# An antibody Fv against an AraC family regulator

A histidine near the end of a target helix sits where the two antibody chains meet, forming hydrogen bonds with both. Around it lies a mostly helical surface of leucines and charged side chains. The target is an AraC family transcriptional regulator from a Synechococcus strain, possibly just one domain of the protein.

Target sequence: MDDLGRTIFSSRSSISQSCREQVGIGPMALLKQIRLQQVHHALRHREKRQLLACDTVQEVANHFGFHSRNHFARDYRNLFGEAPRQTLARSAA

Starting Fv: VH: QVQLVQSGAEVKKPGSSVKVSCKASGGNVKLSLYSWVRQAPGQGLEWMGGIELEFGVANYAQKFQGRVTITADESTSTAYMELSSLRSEDTAVYYCARRWFLPETGQLRNIWGQGTMVTVSS VL: DIQMTQSPSTLSASVGDRVTITCRASQSVFNKLAWYQQKPGKAPKLLIYKASNLQSGVPSRFSGSGSGTEFTLTISSLQPDDFATYYCQQEGSMIQTFGGGTKVEIK

A model of the two together, with the target as the first chain:
């Protein structure tokens, strides 16, 4: 995933070996999935939120480029099976 | 203390590329962010891009998208910035900066390298 | 990218003056705004993060305020060491942006 993320962001023409399992979705859809995974990771890990100076779901989502609350919440729940606030609530555990 | 030591000054011709390194020394790498910022002579600071190490994801200012590549090697604690298709307007000091959080103290740390002068001339 | 408008671009002041520098963001950055000081030939130094948090080792005459789109750096009583250029930086997005800078000069 790390190599795939670097390849996608640094050169839109490149797809790493890790990306082959995701053949069948376009580069923008893949980018969105990576950003949702980044949001999920930050909501799970307090140290990451402190590094980003983010305290709330809205701040984390905004940091990674999700500006529409309704679209973000829908996409997040579709990918992770829970609301962003539920993910955040478990991070203290 | 952790220091960021950047590679030395470079003189480049228009159309070429430059790759600047930024090595963290004397410290343990934890969750951190690397940023690259440049400053042309007499001008302000210009954020070029950064990399978040967990996903190896680099992000770039729109102005540099397509010309800049930022990478990091966690095993050597070194970040890299490569700028291609150089022009005279790219003459600047290039800084790396590293930000991390120390969970033991609750402190946010933010340090900068010494800067790397890149001169682009024919 | 979020645009940052910093004013004034240059400011002349005397030791002891109260100095105020402002930054305006093109969209909300919440409280994710940092202030840096830079002296000639040196790398920038972080003064304030999250709009109002004073970095360790920074004198208490520096303070920051604001949220959303408008932010202020204040130096309550200017000292000789404070003649420098100051930059705001928004950190509300993974794509960050500096303001244009404010050079604080001796009057």
């Amino acid at each position: 995933m790390d190599d795939l993320g670097r390849t996608i962001f640094s050169s839109r023409s490149s797809i790493s070996q890790s990306c082959r399992e995701q053949v069948g979705i376009g580069p923008m859809a893949l980018l969105k999935q990576i950003r949702l995974q980044q949001v999920h990771h930050a909501l799970r890990h307090r140290e990451k939120r402190q590094l980003l100076a983010c305290d709330t779901v809205q701040e984390v989502a905004n940091h990674f480029g999700f500006h529409s609350r309704n679209h973000f919440a829908r996409d997040y729940r579709n990918l992770f099976g829970e609301a962003p606030r539920q993910t955040l609530a478990r991070s203290a555990a | 203390q952790v220091q960021l030591v950047q590679s030395g000054a470079e003189v480049k011709k228009p159309g070429s590329s430059v790759k600047v390194s930024c090595k963290a020394s004397g410290g343990n790498v934890k969750l951190s962010l690397y940023s690259w910022v440049r400053q042309a002579p007499g001008q302000g600071l210009e954020w070029m891009g950064g990399i978040e190490l967990e996903f190896g994801v680099a992000n770039y200012a729109q102005k540099f998208q397509g010309r800049v590549t930022i990478t990091a090697d966690e095993s050597t604690s070194t970040a890299y910035m490569e700028l291609s298709s150089l022009r005279s307007e790219d003459t600047a000091v290039y800084y790396c900066a590293r930000r991390w959080f120390l969970p033991e103290t609750g402190q946010l740390r933010n340090i900068w390298g010494q800067g790397t002068m890149v001169t682009v001339s024919s | 990218d979020i645009q940052m408008t910093q004013s004034p671009s240059t400011l002349s002041a005397s030791v002891g003056d109260r100095v105020t520098i402002t930054c305006r963001a093109s969209q909300s950055v919440f409280n994710k705004l940092a202030w840096y000081q830079q002296k000639p030939g040196k790398a920038p130094k972080l003064l304030i993060y999250k709009a109002s948090n004073l970095q360790s080792g920074v004198p208490s005459r520096f303070s920051g305020s604001g949220s959303g789109t408008e932010f202020t750096l204040t130096i309550s009583s200017l000292q000789p060491d404070d003649f420098a250029t100051y930059y705001c930086q928004q950190e509300g997005s993974m794509i960050q942006t500096f303001g244009g800078g404010t050079k604080v000069e001796i009057k």

Both the structures and the outcomes here are computed predictions, not measurements. Numbering is sequential along each chain. Binder residues carry VH or VL, while unprefixed residues, like that histidine, H63, are the target's. Each round modifies the reference, meaning the best design so far.

## CDR-H2 and the VL loops around H63

Round 1 combines VH I51F, VH F55I and VL G92D, and its predicted effect is to reduce binding. The VH F55 ring lies against Q37, Q38 and H41, whereas isoleucine reaches only Q38. VH position 51 makes no lasting contact either way. VL D92 gains a backbone hydrogen bond to H63, but the binder shifts and VH E52 loses its bond to that histidine. Lost aromatic surface is one plausible cost.

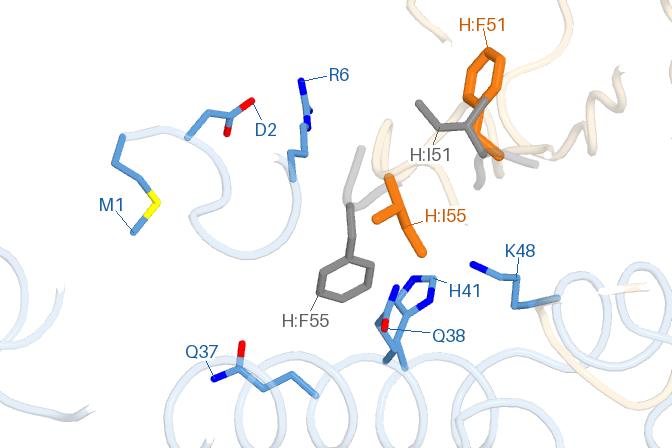
VH F55I and VH I51F, with old side chains in gray, new ones in orange and target residues, including Q37, Q38 and H41, in blue. Dashes in these pictures mark polar contacts in a single prediction; the text follows the consensus of the predictions, so the two can differ.

Round 2 flags VH E54T, VL G92A and VL M94L as probably looser than the reference in the model. VH T54 still touches H41 but cannot replace glutamate's salt bridge to K48, a likely penalty. VL L94 keeps methionine's contacts, and VL A92 adds a backbone bond to H63. The binder also moves, separating VH L33 from L52 and breaking the bond between VH E52 and H63.

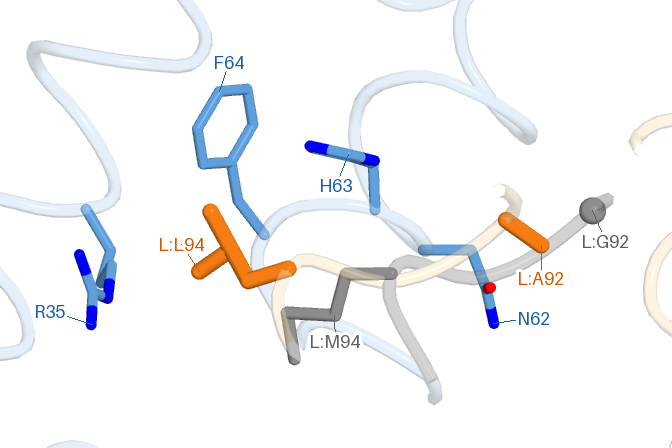
VL M94L and VL G92A with R35, N62, H63 and F64.

With VH L108E and VL F30P included, the round 3 binder is expected to underperform the reference. VL F30 covers Q58, E59 and N62, a patch that the compact proline leaves bare. VH E108 settles against L51 and contacts appear at G5 and R6, apparently too little to compensate. VH E52 again lets go of H63.

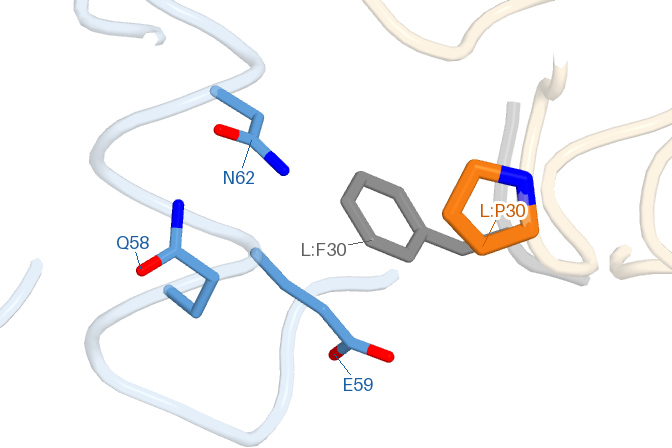
VL F30P with Q58, E59 and N62.

Against the reference, round 4's VH F55L, VH N59K and VL N31T likely lose on predicted binding. Like isoleucine, VH L55 retains only Q38. VH K59 finds no stable partner, perhaps because it brings positive charge toward R35, and VL T31 merely grazes E59. The pose changes, costing packing at L52 and R35.

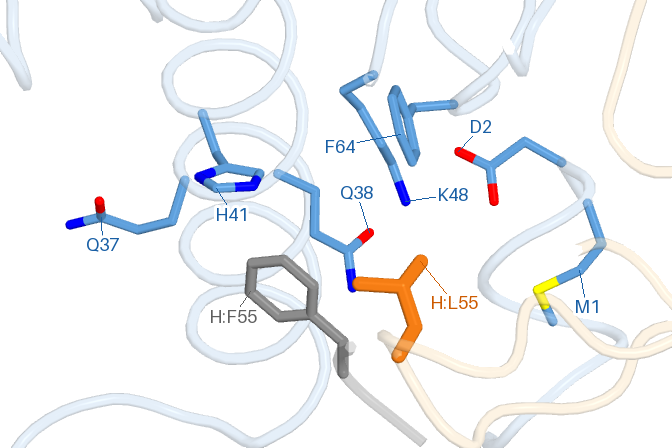
VH F55L with target residues including Q37, Q38 and H41.

## The VH loops at E47, K48 and R35

In round 5, what VH F101Y and VL N31S do to predicted binding is improve it. VH Y101 keeps phenylalanine's contact with Q50 and adds E47, while VL S31 gives up only glancing contacts. A hydroxyl-bearing ring plausibly suits this polar helix face, although neither substitution is tested alone. Both enter the reference.

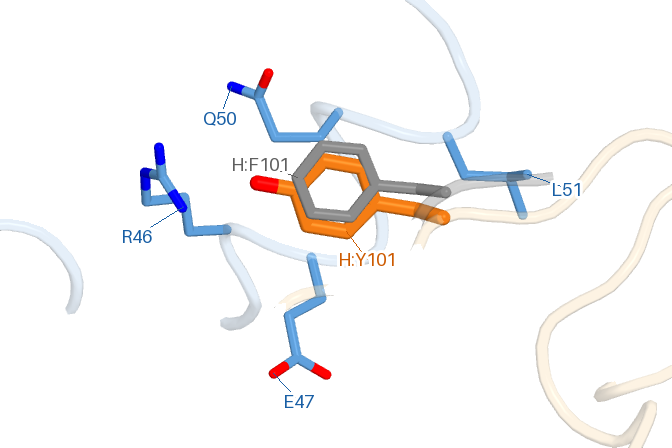
VH F101Y with R46, E47, Q50 and L51.

Round 6 flags VH E52D and VH N59D as probably tighter in the model. The shorter VH D52 keeps the salt bridge to K48 without the bond to H63. VH D59 turns a hydrogen bond with R35 into a salt bridge, so both basic residues now face acids. VH R99 also gains a bond to the L51 backbone. Both substitutions carry forward.

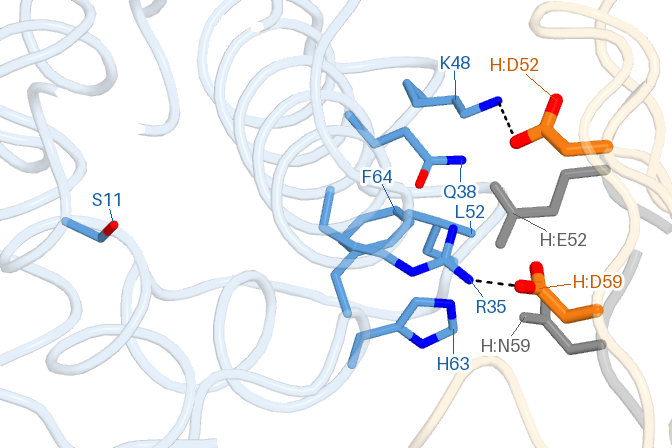
VH E52D and VH N59D with target residues including R35, K48 and H63.

## The H41 patch and CDR-L3

As long as it carries VH F55P and VL M94P, the round 7 binder is predicted to trail the reference. VH P55 leaves H41 and only brushes Q38, while neighbouring VH E54 loses H41 and trades its K48 salt bridge for a backbone bond. VL P94 rests on H63, F64 and G65 but loses R35 and the backbone-to-backbone bond with H63, consistent with proline's lack of an amide hydrogen.

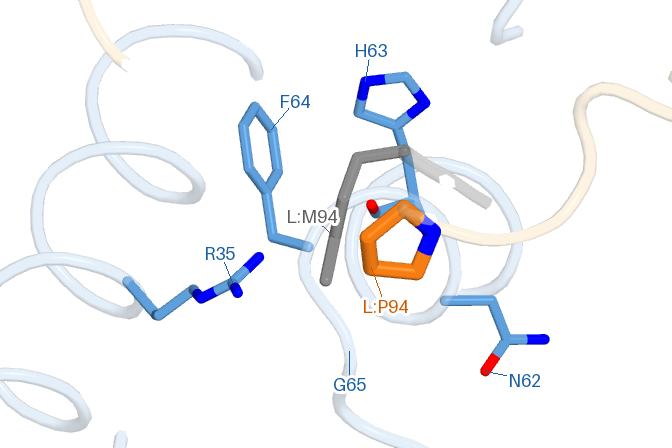
VL M94P near H63, F64 and G65, with the old binder laid onto the new pose.

Against the reference, round 8's VH F55P and VL M94I likely tie on computed binding, and neither is kept. The losses around H41 and K48 recur, but VL I94 preserves the backbone bond to H63 while packing against H63 and F64. Only VL position 94 differs from round 7, which suggests that this bond matters. The contacts do not explain why the VH losses are tolerated.

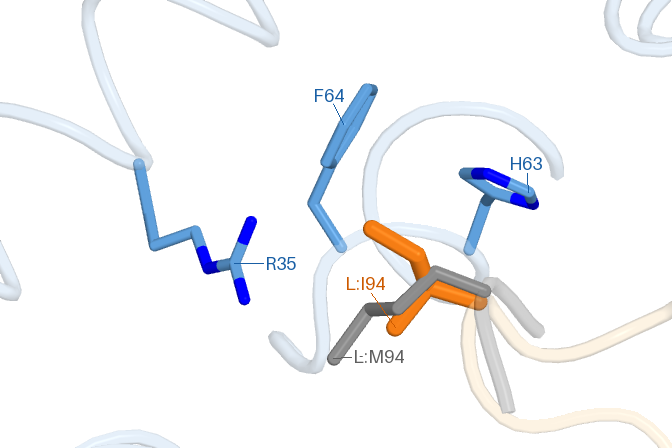
VL M94I with R35, H63 and F64, the old binder overlaid on the new pose.

Round 9 brings together VH L31D, VH F55P and VL M94P, and the modelled effect is a large drop in binding. VH L31 nestles against E47, K48 and L51, whereas aspartate scarcely reaches L51. In the shifted pose, VH P55 has no lasting contact and VL P94 holds only H63. Since only VH L31D separates this from round 7, it accounts for the further decline, perhaps through lost hydrophobic packing and repulsion from E47.

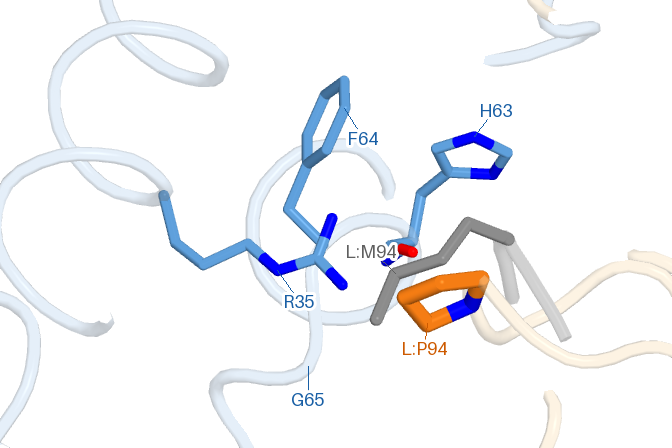
VL M94P with R35, H63, F64 and G65.

## The polar contacts of CDR-H2 and CDR-L1

Round 10 flags VH S32V and VH D52Q as probably looser in the prediction. VH V32, like serine, only skims L51. VH Q52 replaces the K48 salt bridge with a neutral hydrogen bond, suggesting that charge matters here. VH L31 packing on L51 also disappears, as do hydrogen bonds to H41 and the L51 backbone.

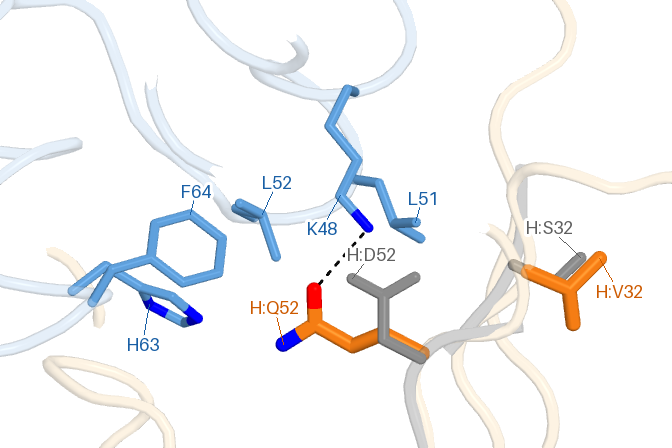
VH D52Q and VH S32V near K48, L51 and L52, the old binder overlaid on the new pose.

With VH D52E and VH F55T in place, round 11 is expected to bind less well than the reference. Either acid pairs with K48, but VH T55 makes no sustained contact and VH E54 comes off H41. The missing ring may contribute, though the two substitutions are not tested separately.

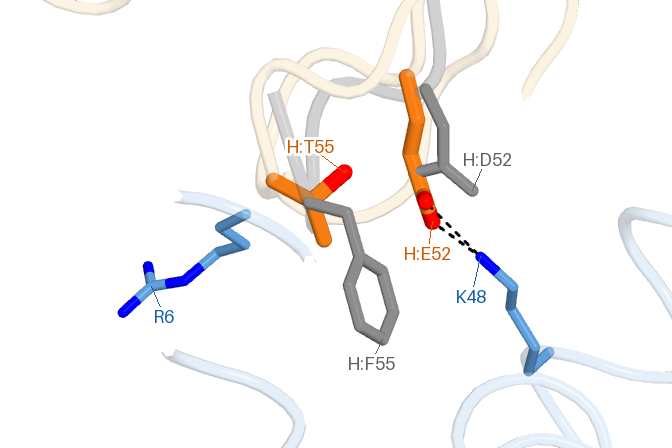
VH F55T and VH D52E with R6 and K48, the old binder overlaid on the new pose.

Against the reference, round 12's VH D59N and VL K32S likely tie on predicted binding. VH N59 returns to a hydrogen bond with R35. VL S32 exchanges lysine's contacts with A53, C54 and H63 for a bond to the A53 backbone. As the binder shifts, the VL E91 backbone picks up H63, possibly offsetting the losses. The reference stays.

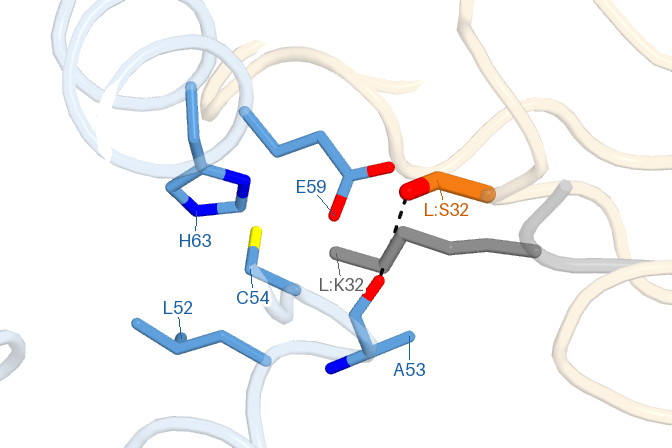
VL K32S with L52, A53, C54, E59 and H63.

## The rim of the site

In round 13, what VH V57I, VL N53R and VL M94I do to computed binding is improve it. VH I57 reaches I15, where valine only brushed I34, R35 and Q38. VL R53 gives a previously idle position a salt bridge to D55, and VL K50 gains one to E59, so added positive charge seems to suit this acidic edge. VL I94 releases R35 but keeps H63 and F64. All three carry forward, with their separate shares unresolved.

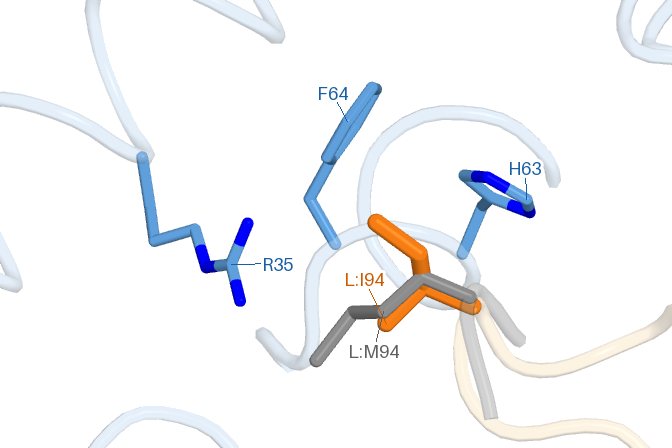
VL M94I with R35, H63 and F64, the old binder overlaid on the new pose.

Round 14 flags VH K30R and VH E104S as probably indistinguishable from the reference in the model. Neither position engages the target steadily before or after, which fits the result, although VH D59 gains a contact with S13. Neither substitution is kept.

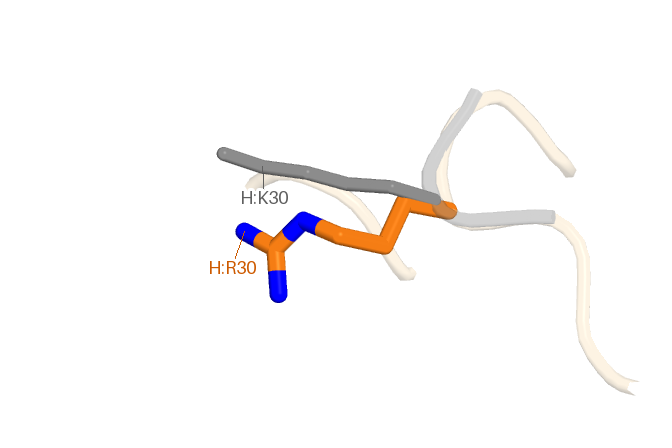
VH K30R, with no target residue close enough to draw.

## CDR-H1 and CDR-H3 around L51

With VH S32W and VH P103Y included, round 15 is predicted to fall far below the reference. VH W32 presses on L51, which serine hardly reached, but VH Y103 loses proline's contact with E47. VH L31 and VH F55 both leave K48, and VH R99 loses its bond to the L51 backbone. The bulky rings may disturb closely fitted loops, though either could be responsible.

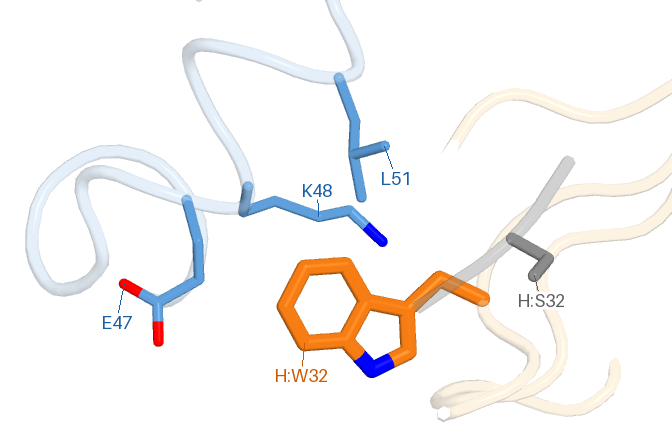
VH S32W with E47, K48 and L51.

Against the reference, round 16's VH L33V and VH Y101I likely tie on modelled binding and are not kept. VH V33 loses L52 and VH I101 loses E47, yet both still touch L51. VH P103 and VH L108 also lose their packing. This patch apparently tolerates somewhat smaller hydrophobic side chains.

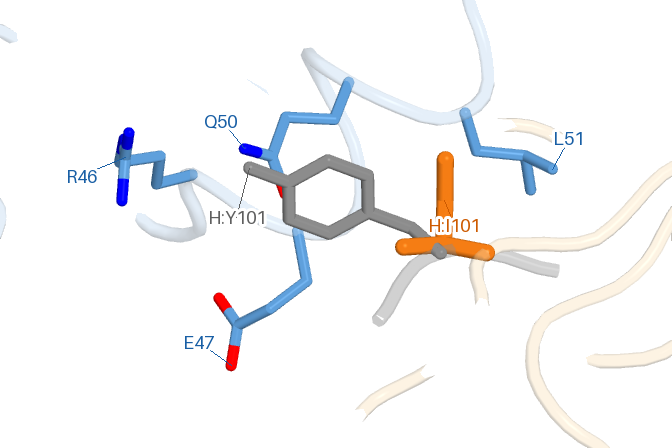
VH Y101I with R46, E47, Q50 and L51.

## The whole interface

The best design overall comes from round 13 and is predicted to bind far better than the start, with a confidently modelled interface. It carries VH E52D, VH V57I, VH N59D, VH F101Y, VL N31S, VL N53R and VL M94I.

Final Fv: VH: QVQLVQSGAEVKKPGSSVKVSCKASGGNVKLSLYSWVRQAPGQGLEWMGGIDLEFGIADYAQKFQGRVTITADESTSTAYMELSSLRSEDTAVYYCARRWYLPETGQLRNIWGQGTMVTVSS VL: DIQMTQSPSTLSASVGDRVTITCRASQSVFSKLAWYQQKPGKAPKLLIYKASRLQSGVPSRFSGSGSGTEFTLTISSLQPDDFATYYCQQEGSIIQTFGGGTKVEIK

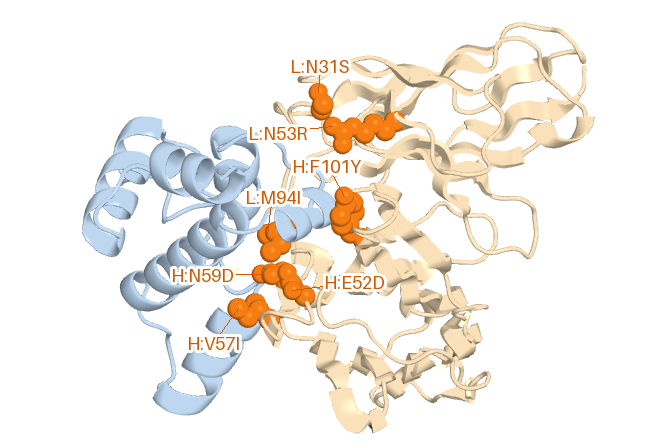
The final complex, with the target in pale blue, the binder in pale orange and side chains that differ from the start as orange spheres.

The predictions favor matched charges: acids at VH 52 and VH 54 for K48, less decisively an acid at VH 59 for R35, and bases at VL 50 and VL 53 for the D55 and E59 edge. They also favor hydrophobic cover, with VH L31, VH L33 and VH Y101 around L51, VH P103 at E47, VH I57 at I15, and aromatic rings at VH 55 over H41 and VL 30 over Q58 and N62. VL 94 does best with a hydrophobic residue whose backbone can bond to H63.

Most substitutions come in groups, so the cautions are inferences. The predictions disfavor aspartate at VH 31, proline at VL 30 or VL 94, neutral replacements for the acids facing K48, and large rings together at VH 32 and VH 103. Removing the aromatic ring at VH 55 at best breaks even.